# Fitting a nanobody to a tail assembly chaperone

How can a binder satisfy a surface where acidic side chains lie among aromatic rings and exposed backbone? Carboxylates need polar partners when they lose water, while rings are suited to nonpolar cover. This site on a tail assembly chaperone presents both demands.

Target sequence: MEDREFFDLLYQQWSKTTGAQDTYWMPEEDESFPGLFSIIAVGKDDSRKPVASFLKEEDADFITAMHGCLADLTRKLNEALDEADRADYDRDSRECRLAELELENAELRRQLNPEGTK

Starting nanobody: QVQLVESGGGLVQPGGSLRLSCAASGFILGLFPMTWVRQAPGKGPEWIAVIAGGGIFDRTDSTKGRFTISRDNAKNTLYLQMTSLKPEDTALYYCAKLTGIRGGGYFRYRGPGTQVTVSS

Computed backbone of the complex, before any changes:
């Protein structure tokens, strides 16, 4: 699987999660079971949709953090690949131009020293 | 340990502007939903806005359009840019990492706040 395809598939899986594009996920300590946490998707209209329950705080924090950053992470990864491709292209273009200039230089030197060809 | 420290409050004339800062330590601020809350004397706390990976969620109609939440992940710092300030904006302003307790207004991790006073 190519890296771009993998990153795009990861974004697609993220986009299917509860309220991915129009909510934020928030850990919330359970009122009846102190020390255990739920994850709630909260929308702009104060809507609340359950995501997970009975998590320890560190797990709720990790899931919330990874979910919240995934769209940015995949975008940044694709941007880094685009920059790498552009750098490769620029290098190849400069190598081609250098080869052309070396041939031109050699021809000009022959014109200045015609008796050197033997 | 999670620590949040607000700064930038003070006395300002009506119509003025302030930028509040919230320096975070003990966690990576940019990974979590963050909020600014204000509390005026004799009133309950008011959620102003939430910033999260999916964008900005305004929570208080009276500050919408005048107050802008933002963050600088490189500095691990949250900001509240306030413009067109009114005497009604006088309050203690604090930032919080959104880890809620069911039933409202409390956040497990908040700073001590910075006072904003708007008067002529």
């Amino acid at each position: 699987m190519e890296d771009r395809e993998f990153f795009d598939l990861l974004y697609q899986q993220w986009s299917k999660t509860t309220g991915a594009q129009d909510t934020y996920w928030m850990p919330e300590e359970d009122e009846s079971f102190p020390g255990l946490f739920s994850i709630i998707a909260v929308g702009k209209d104060d809507s609340r949709k359950p995501v997970a329950s009975f998590l320890k705080e560190e797990d709720a924090d990790f899931i919330t953090a990874m979910h919240g950053c995934l769209a940015d992470l995949t975008r940044k990864l694709n941007e880094a690949l685009d920059e790498a491709d552009r750098a490769d292209y620029d290098r190849d273009s400069r190598e081609c131009r250098l080869a052309e200039l070396e041939l031109e230089n050699a021809e000009l030197r022959r014109q200045l020293n015609p008796e050197g060809t033997k | 340990q999670v620590q949040l420290v607000e700064s930038g409050g003070g006395l300002v004339q009506p119509g003025g502007s302030l930028r509040l800062s919230c320096a975070a330590s003990g966690f990576i601020l940019g990974l979590f939903p963050m909020t600014w809350v204000r509390q005026a004397p004799g009133k309950g706390p008011e959620w102003i806005a939430v910033i999260a990976g999916g964008g900005i969620f305004d929570r208080t109609d009276s500050t919408k359009g005048r107050f802008t939440i933002s963050r600088d992940n490189a500095k691990n710092t949250l900001y509240l840019q306030m413009t067109s300030l009114k005497p009604e904006d006088t309050a203690l302003y604090y930032c919080a990492k959104l880890t809620g307790i069911r039933g409202g207004g409390y956040f497990r991790y908040r700073g001590p706040g910075t006072q904003v006073t708007v008067s002529s």

Structures and outcomes are computed rather than measured, with each effect taken from a score of the predicted interface. Numbering runs sequentially along each chain, not by an antibody scheme, and residues belong to the binder unless assigned to the target. Each mutant is compared with the parent sequence, meaning the best design so far.

## 1. Positions 55 and 101

What is the effect of arginine in place of Gly55, together with valine in place of Ile101?

Result: The mutant is superior by the score and becomes the parent sequence. In CDR2, Gly55 has no lasting partner, whereas Arg55 lies against target Trp14 and hydrogen bonds to the backbone of target Ala20 and Thr23. In CDR3, Ile101 grazes target Glu29, and Val101 only brushes target Glu28, Glu29 and Glu31. Pro33 loses contact with target Tyr24. The new bonds suggest that arginine contributes, but the mutations are not separated here.

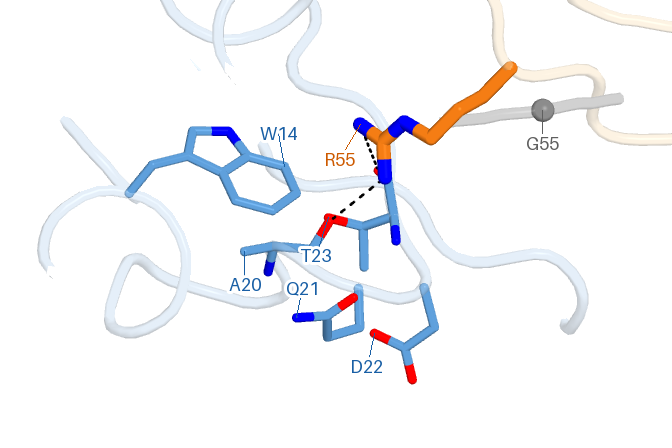
Arginine (orange) in place of Gly55 (gray), with target Trp14, Ala20 and Thr23 among the residues in blue. Only one of the repeated predictions is pictured each time, with dashes for its possible hydrogen bonds; some don't hold up in repeat predictions, and the text doesn't count them.

## 2. Positions 50 and 58

How does the binder fare with isoleucine in place of Val50 and tyrosine in place of Asp58?

Result: The calculation disfavors the pair, and neither is kept. Both lie in CDR2. Ile50 rests against target Tyr24 as valine does, and neither residue at 58 engages the target consistently. Thr99 loses its contact with target Pro27, but the contacts do not show which mutation is responsible.

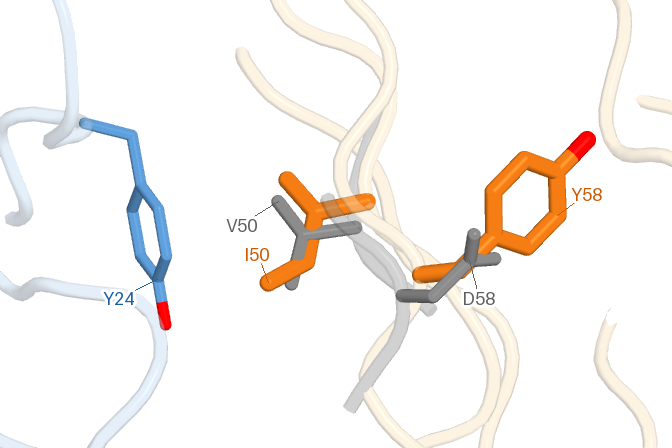
Isoleucine in place of Val50 and tyrosine in place of Asp58, with target Tyr24.

## 3. Positions 50 and 101

What follows from tyrosine in place of Val50 and tryptophan in place of Val101?

Result: This mutant is far inferior by the score and is dropped. In the parent sequence, Val50 meets target Tyr24 and Val101 skims three target glutamates. The mutant cannot be placed reliably on the target, so its contacts are unknown. Crowding by either large ring is a possible cause.

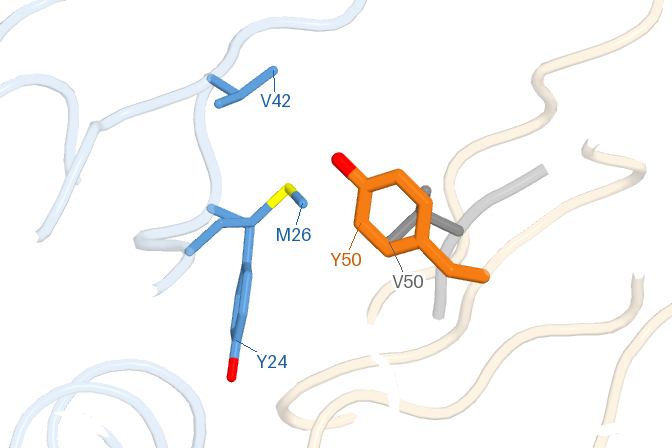
Tyrosine in place of Val50, with target Tyr24, Met26 and Val42.

## 4. Positions 57 and 100

What happens with leucine in place of both Phe57 and Gly100?

Result: The combination is strongly disfavored, so the parent sequence stands. Phe57 in CDR2 normally covers target Thr23 and Tyr24, while Gly100 in CDR3 makes backbone-to-backbone hydrogen bonds with target Pro27 and Glu29. No dependable arrangement emerges for the mutant. Either removing the ring or adding a side chain where two backbones meet could be the cause.

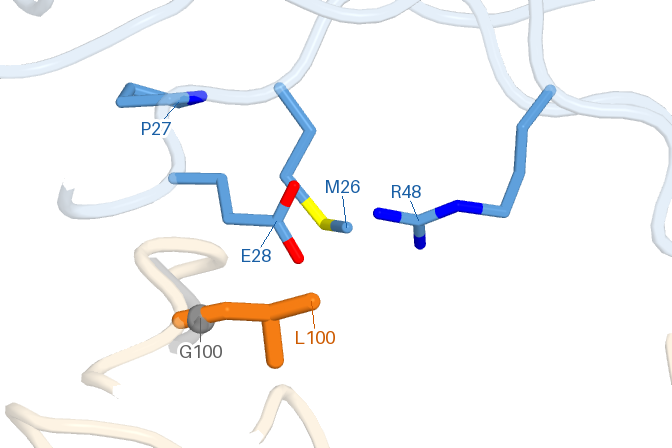
Leucine in place of Gly100, with target Met26, Pro27, Glu28 and Arg48.

## 5. Position 57

How does serine in place of Phe57 compare?

Result: Serine is inferior by the score and is not retained. Where phenylalanine lies across target Thr23 and Tyr24, serine scarcely reaches the tyrosine. A short polar side chain probably leaves too much of this patch uncovered.

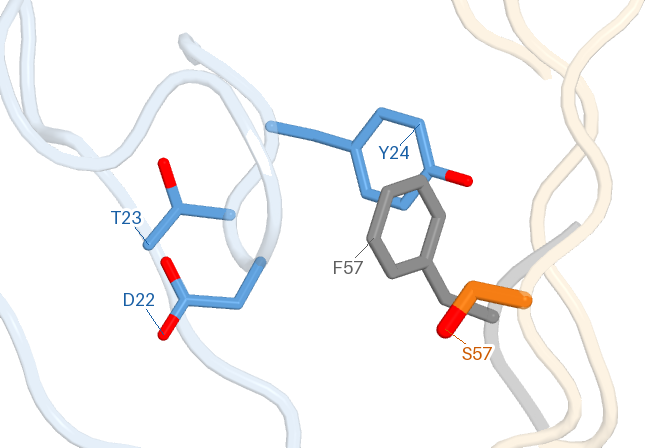
Serine in place of Phe57, with target Asp22, Thr23 and Tyr24.

## 6. Position 57

What does glutamine in place of Phe57 do?

Result: The calculation disfavors it, and Phe57 stays. Glutamine keeps contact with target Tyr24 and reaches target Lys44, but gives up target Thr23. Arg108 also parts from target Phe37. A flexible amide seems a poor substitute for a flat, nonpolar face.

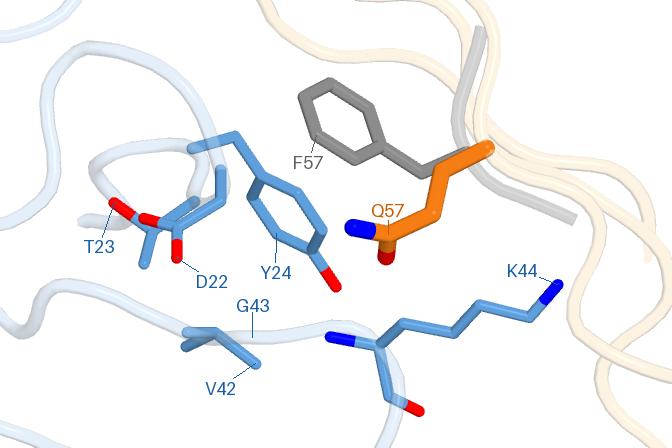
Glutamine in place of Phe57, with target Thr23, Tyr24 and Lys44.

## 7. Position 103

What is the effect of serine in place of Gly103?

Result: The score is essentially unchanged, and the parent sequence is retained. Light contact at this CDR3 position shifts from target Glu28 to target Glu29 and Glu31. Gly100 loses its backbone bonds to target Pro27 and Glu29, while Val101 gains one to the latter. At target Asp61, the Lys97 salt bridge gives way to contact from Thr99. These exchanges may roughly cancel.

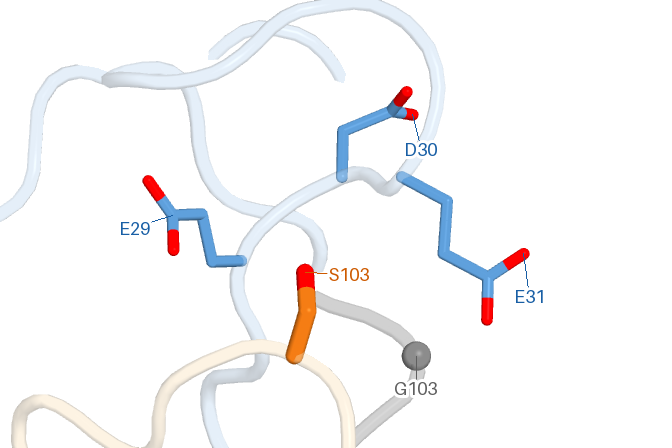
Serine in place of Gly103, with the old binder laid onto the new pose beside target Glu29, Asp30 and Glu31.

## 8. Position 50

What happens with tyrosine in place of Val50 alone?

Result: By the score it is far inferior, and valine stays. Val50 sits against target Tyr24, but with tyrosine there the complex has no trustworthy predicted geometry. This mutation thus suffices for a large loss like that of mutant 3, probably because the ring lacks room. The separate effect of Trp101 remains unknown.

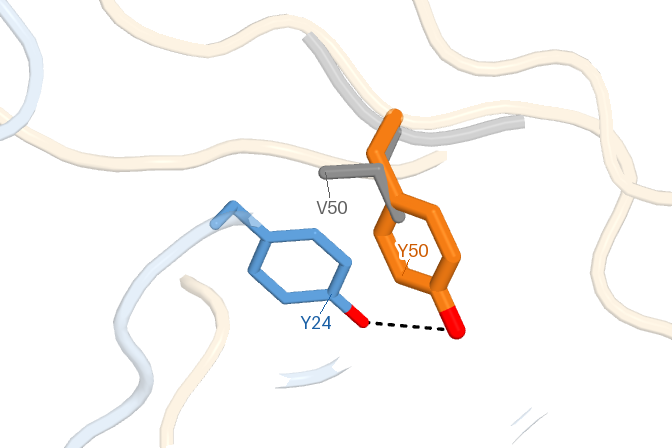
Tyrosine in place of Val50, with target Tyr24.

## 9. Position 57

How does methionine in place of Phe57 fare?

Result: Methionine is disfavored by the calculation and set aside. It touches target Thr23 and Tyr24 just as phenylalanine does, although Arg108 loses contact with target Phe37. Taken with serine and glutamine, this suggests that the rigid aromatic shape matters beyond hydrophobicity alone.

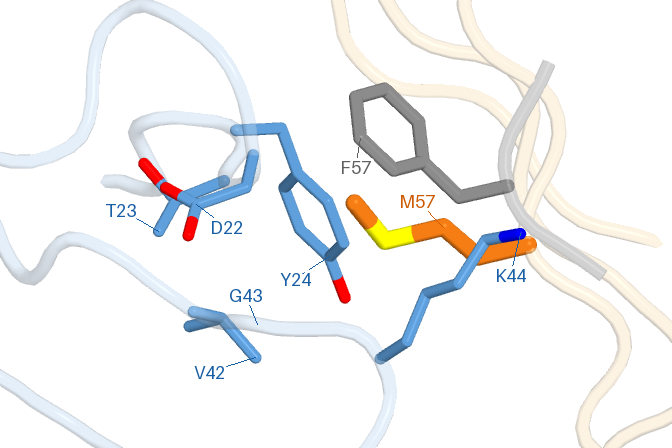
Methionine in place of Phe57, with target Thr23, Tyr24, Val42 and Lys44.

## 10. Position 31

What follows from valine in place of Leu31?

Result: The two are about level by the score, so leucine remains. In the parent sequence, this CDR1 residue only grazes target Ala65 and Cys69. Valine settles against that alanine, while Thr99 loses contact with target Pro27. Either aliphatic side chain appears adequate beside this helix.

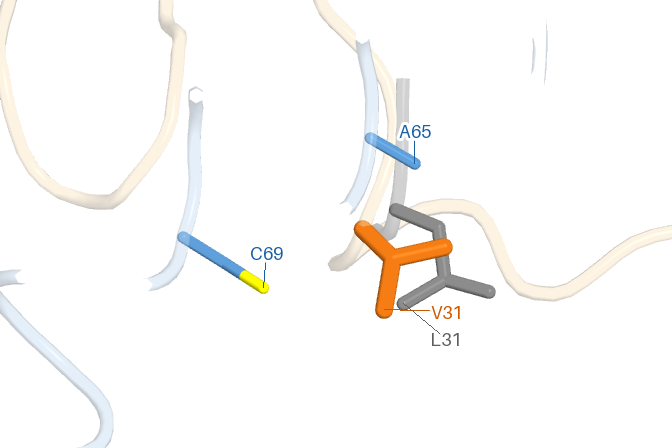
Valine in place of Leu31, with target Ala65 and Cys69.

## 11. Position 54

What does serine in place of Gly54 do?

Result: The calculation favors this mutant, which becomes the parent sequence. Gly54 in CDR2 has no regular partner, but Ser54 hydrogen bonds to target Asp72 through both backbone and side chain. A carboxylate readily accepts bonds from a neighboring amide and hydroxyl. That gain plausibly outweighs the lost contacts of Thr99 with target Pro27 and Arg108 with target Phe37.

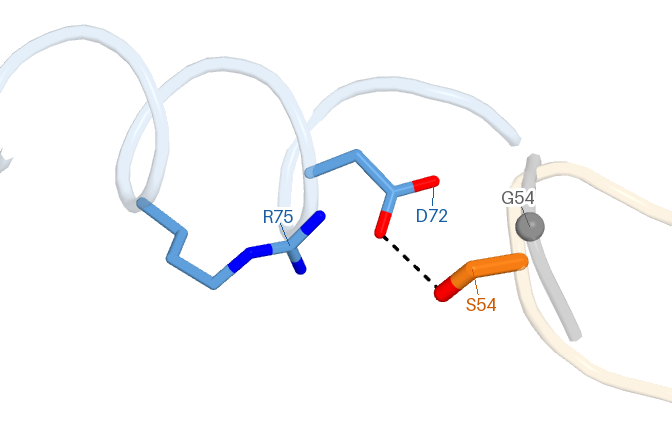
Serine in place of Gly54, with target Asp72 and Arg75.

## 12. Position 59

How does lysine in place of Arg59 compare?

Result: The calculation has no clear preference, and arginine is kept. Both CDR2 side chains form a salt bridge with target Asp46 and a hydrogen bond with target Tyr24, and lysine also leans on that ring. Their shared positive charge probably makes them comparable.

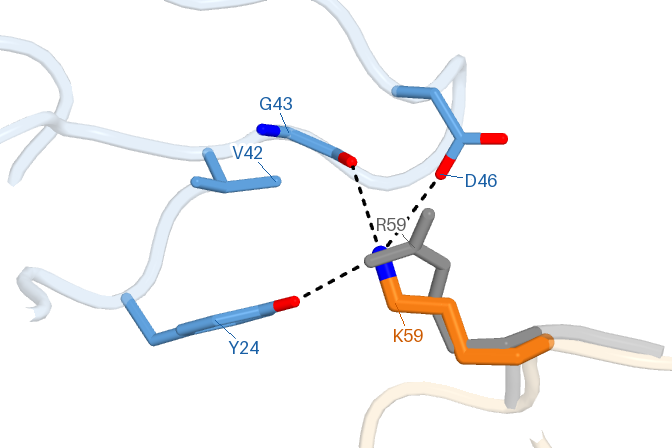
Lysine in place of Arg59, with target Tyr24 and Asp46.

## 13. Position 55

What is the effect of isoleucine in place of Arg55?

Result: The mutant is inferior by the score and is discarded. Arginine donates hydrogen bonds to the backbone of target Ala20 and Thr23, whereas isoleucine has no side-chain donor and finds no lasting contact. Pro33 also separates from target Thr64. This single mutation supports the inference that Arg55 contributes to the gain in mutant 1.

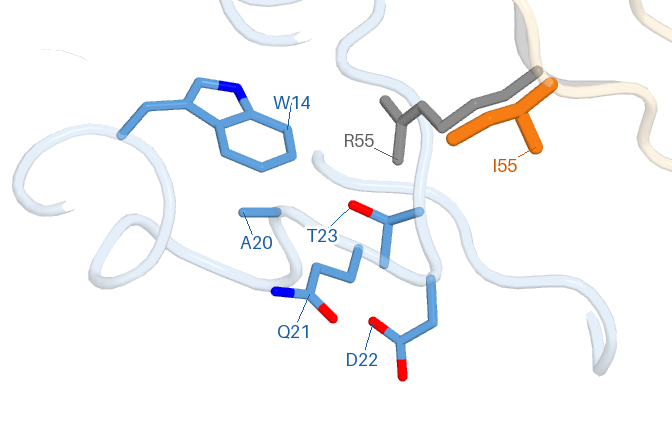
Isoleucine in place of Arg55, with target Trp14, Ala20 and Thr23.

## 14. Positions 52 and 109

What happens with aspartate in place of Ala52 and phenylalanine in place of Tyr109?

Result: Together they are disfavored, and the parent sequence stands. Ala52 in CDR2 lightly touches target Tyr24 and Gly68, while aspartate presses a charge against that tyrosine. In CDR3, Tyr109 lies against target Glu57 and hydrogen bonds to it, but phenylalanine lacks the hydroxyl and keeps only a glancing contact. The cost could come from partly burying an acid, losing the bond, or both.

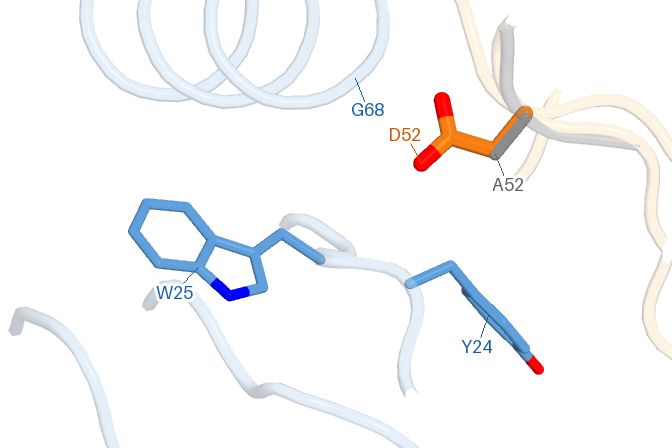
Aspartate in place of Ala52, with target Tyr24, Trp25 and Gly68.

## 15. Position 99

How does serine in place of Thr99 fare?

Result: Serine is superior by the score and joins the parent sequence. This CDR3 position exchanges contact with target Phe37 for a hydrogen bond to target Asp61, which loses its salt bridge with Lys97. Val101 gains a backbone bond to target Glu29, Gly100 loses one to target Pro27, and Pro33 leaves target Thr64. Removing threonine's methyl group may let the loop settle differently, so the gain need not rest on one bond.

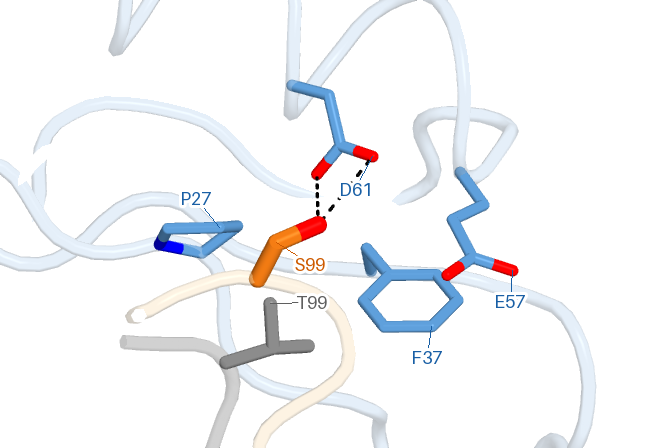
Serine in place of Thr99, with target Pro27, Phe37, Glu57 and Asp61.

## 16. Position 59

What follows from tyrosine in place of Arg59?

Result: The calculation strongly disfavors it, so Arg59 stays. Tyrosine preserves the hydrogen bond to target Tyr24 and meets target Lys44, but forfeits the salt bridge to target Asp46. Since lysine is tolerated, the missing charge is a likely cause.

The changes also spread. Framework Trp47 leaves target Met26, and Pro33 regains target Tyr24. In CDR3, the Ser99 and Val101 bonds gained in mutant 15 disappear, while the earlier Lys97 and Gly100 interactions return.

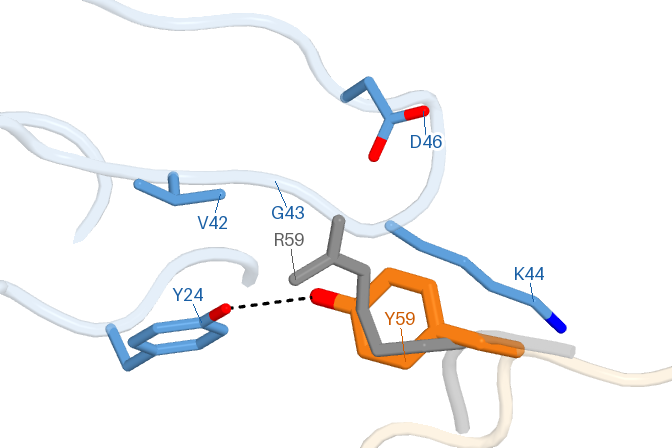
Tyrosine in place of Arg59, with target Tyr24, Lys44 and Asp46.

## 17. Position 103

What does proline in place of Gly103 do?

Result: Proline is favored by the calculation and carried forward. Glycine only skims target Glu28 and Glu29, whereas the proline ring rests against target Glu29 and Glu31. Ser99 loses its hydrogen bond to target Asp61, and Arg102 its close packing against target Glu29. Because serine at 103 makes little difference in an earlier parent sequence, proline's nonpolar ring or restricted backbone may explain the gain.

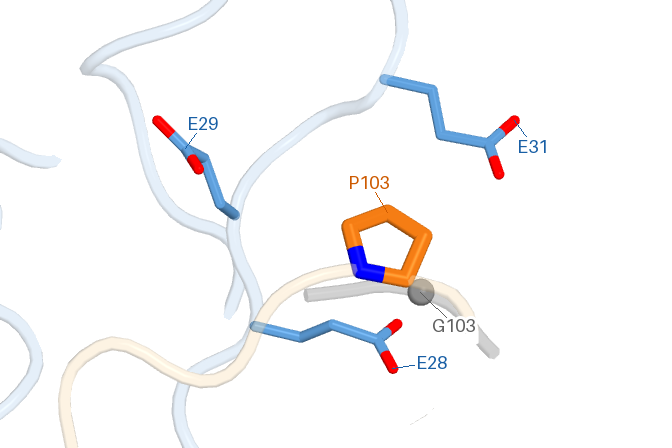
Proline in place of Gly103, with target Glu28, Glu29 and Glu31.

## The final design

Mutant 17 is the best overall, carrying Ser54, Arg55, Ser99, Val101 and Pro103. It is far superior to the starting nanobody by the score, and its interface is predicted with confidence.

Final sequence: QVQLVESGGGLVQPGGSLRLSCAASGFILGLFPMTWVRQAPGKGPEWIAVIAGSRIFDRTDSTKGRFTISRDNAKNTLYLQMTSLKPEDTALYYCAKLSGVRPGGYFRYRGPGTQVTVSS

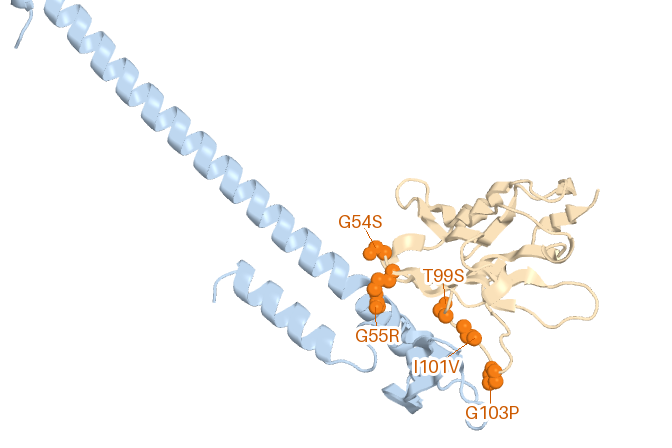
The final complex, with the target pale blue, the binder pale orange and side chains that differ from the start as orange spheres.

## What this target wants from a binder

Around target Tyr24, the predictions favor closely fitted nonpolar cover, with compact Val50 and aromatic Phe57. Leu98 and Trp47 extend this cover to target Met26, although neither is varied.

They also favor polar groups matched to specific partners: serine at 54 for target Asp72, arginine at 55 for target Trp14 and the backbone of target Ala20, and arginine or lysine at 59 for target Asp46. In CDR3, they prefer a small serine at 99 beside target Asp61 and proline at 103 against target Glu29 and Glu31. The modelled loop also holds target Glu29 through the Val101 backbone and an Arg102 salt bridge, while Arg108 pairs with target Glu57.

The calculations argue most strongly against a bulky tyrosine at 50, an uncharged tyrosine at 59, and leucines at 57 and 100 together. They also disfavor removing the ring at 57, putting isoleucine at 55, and combining an acid at 52 with loss of the hydroxyl at 109.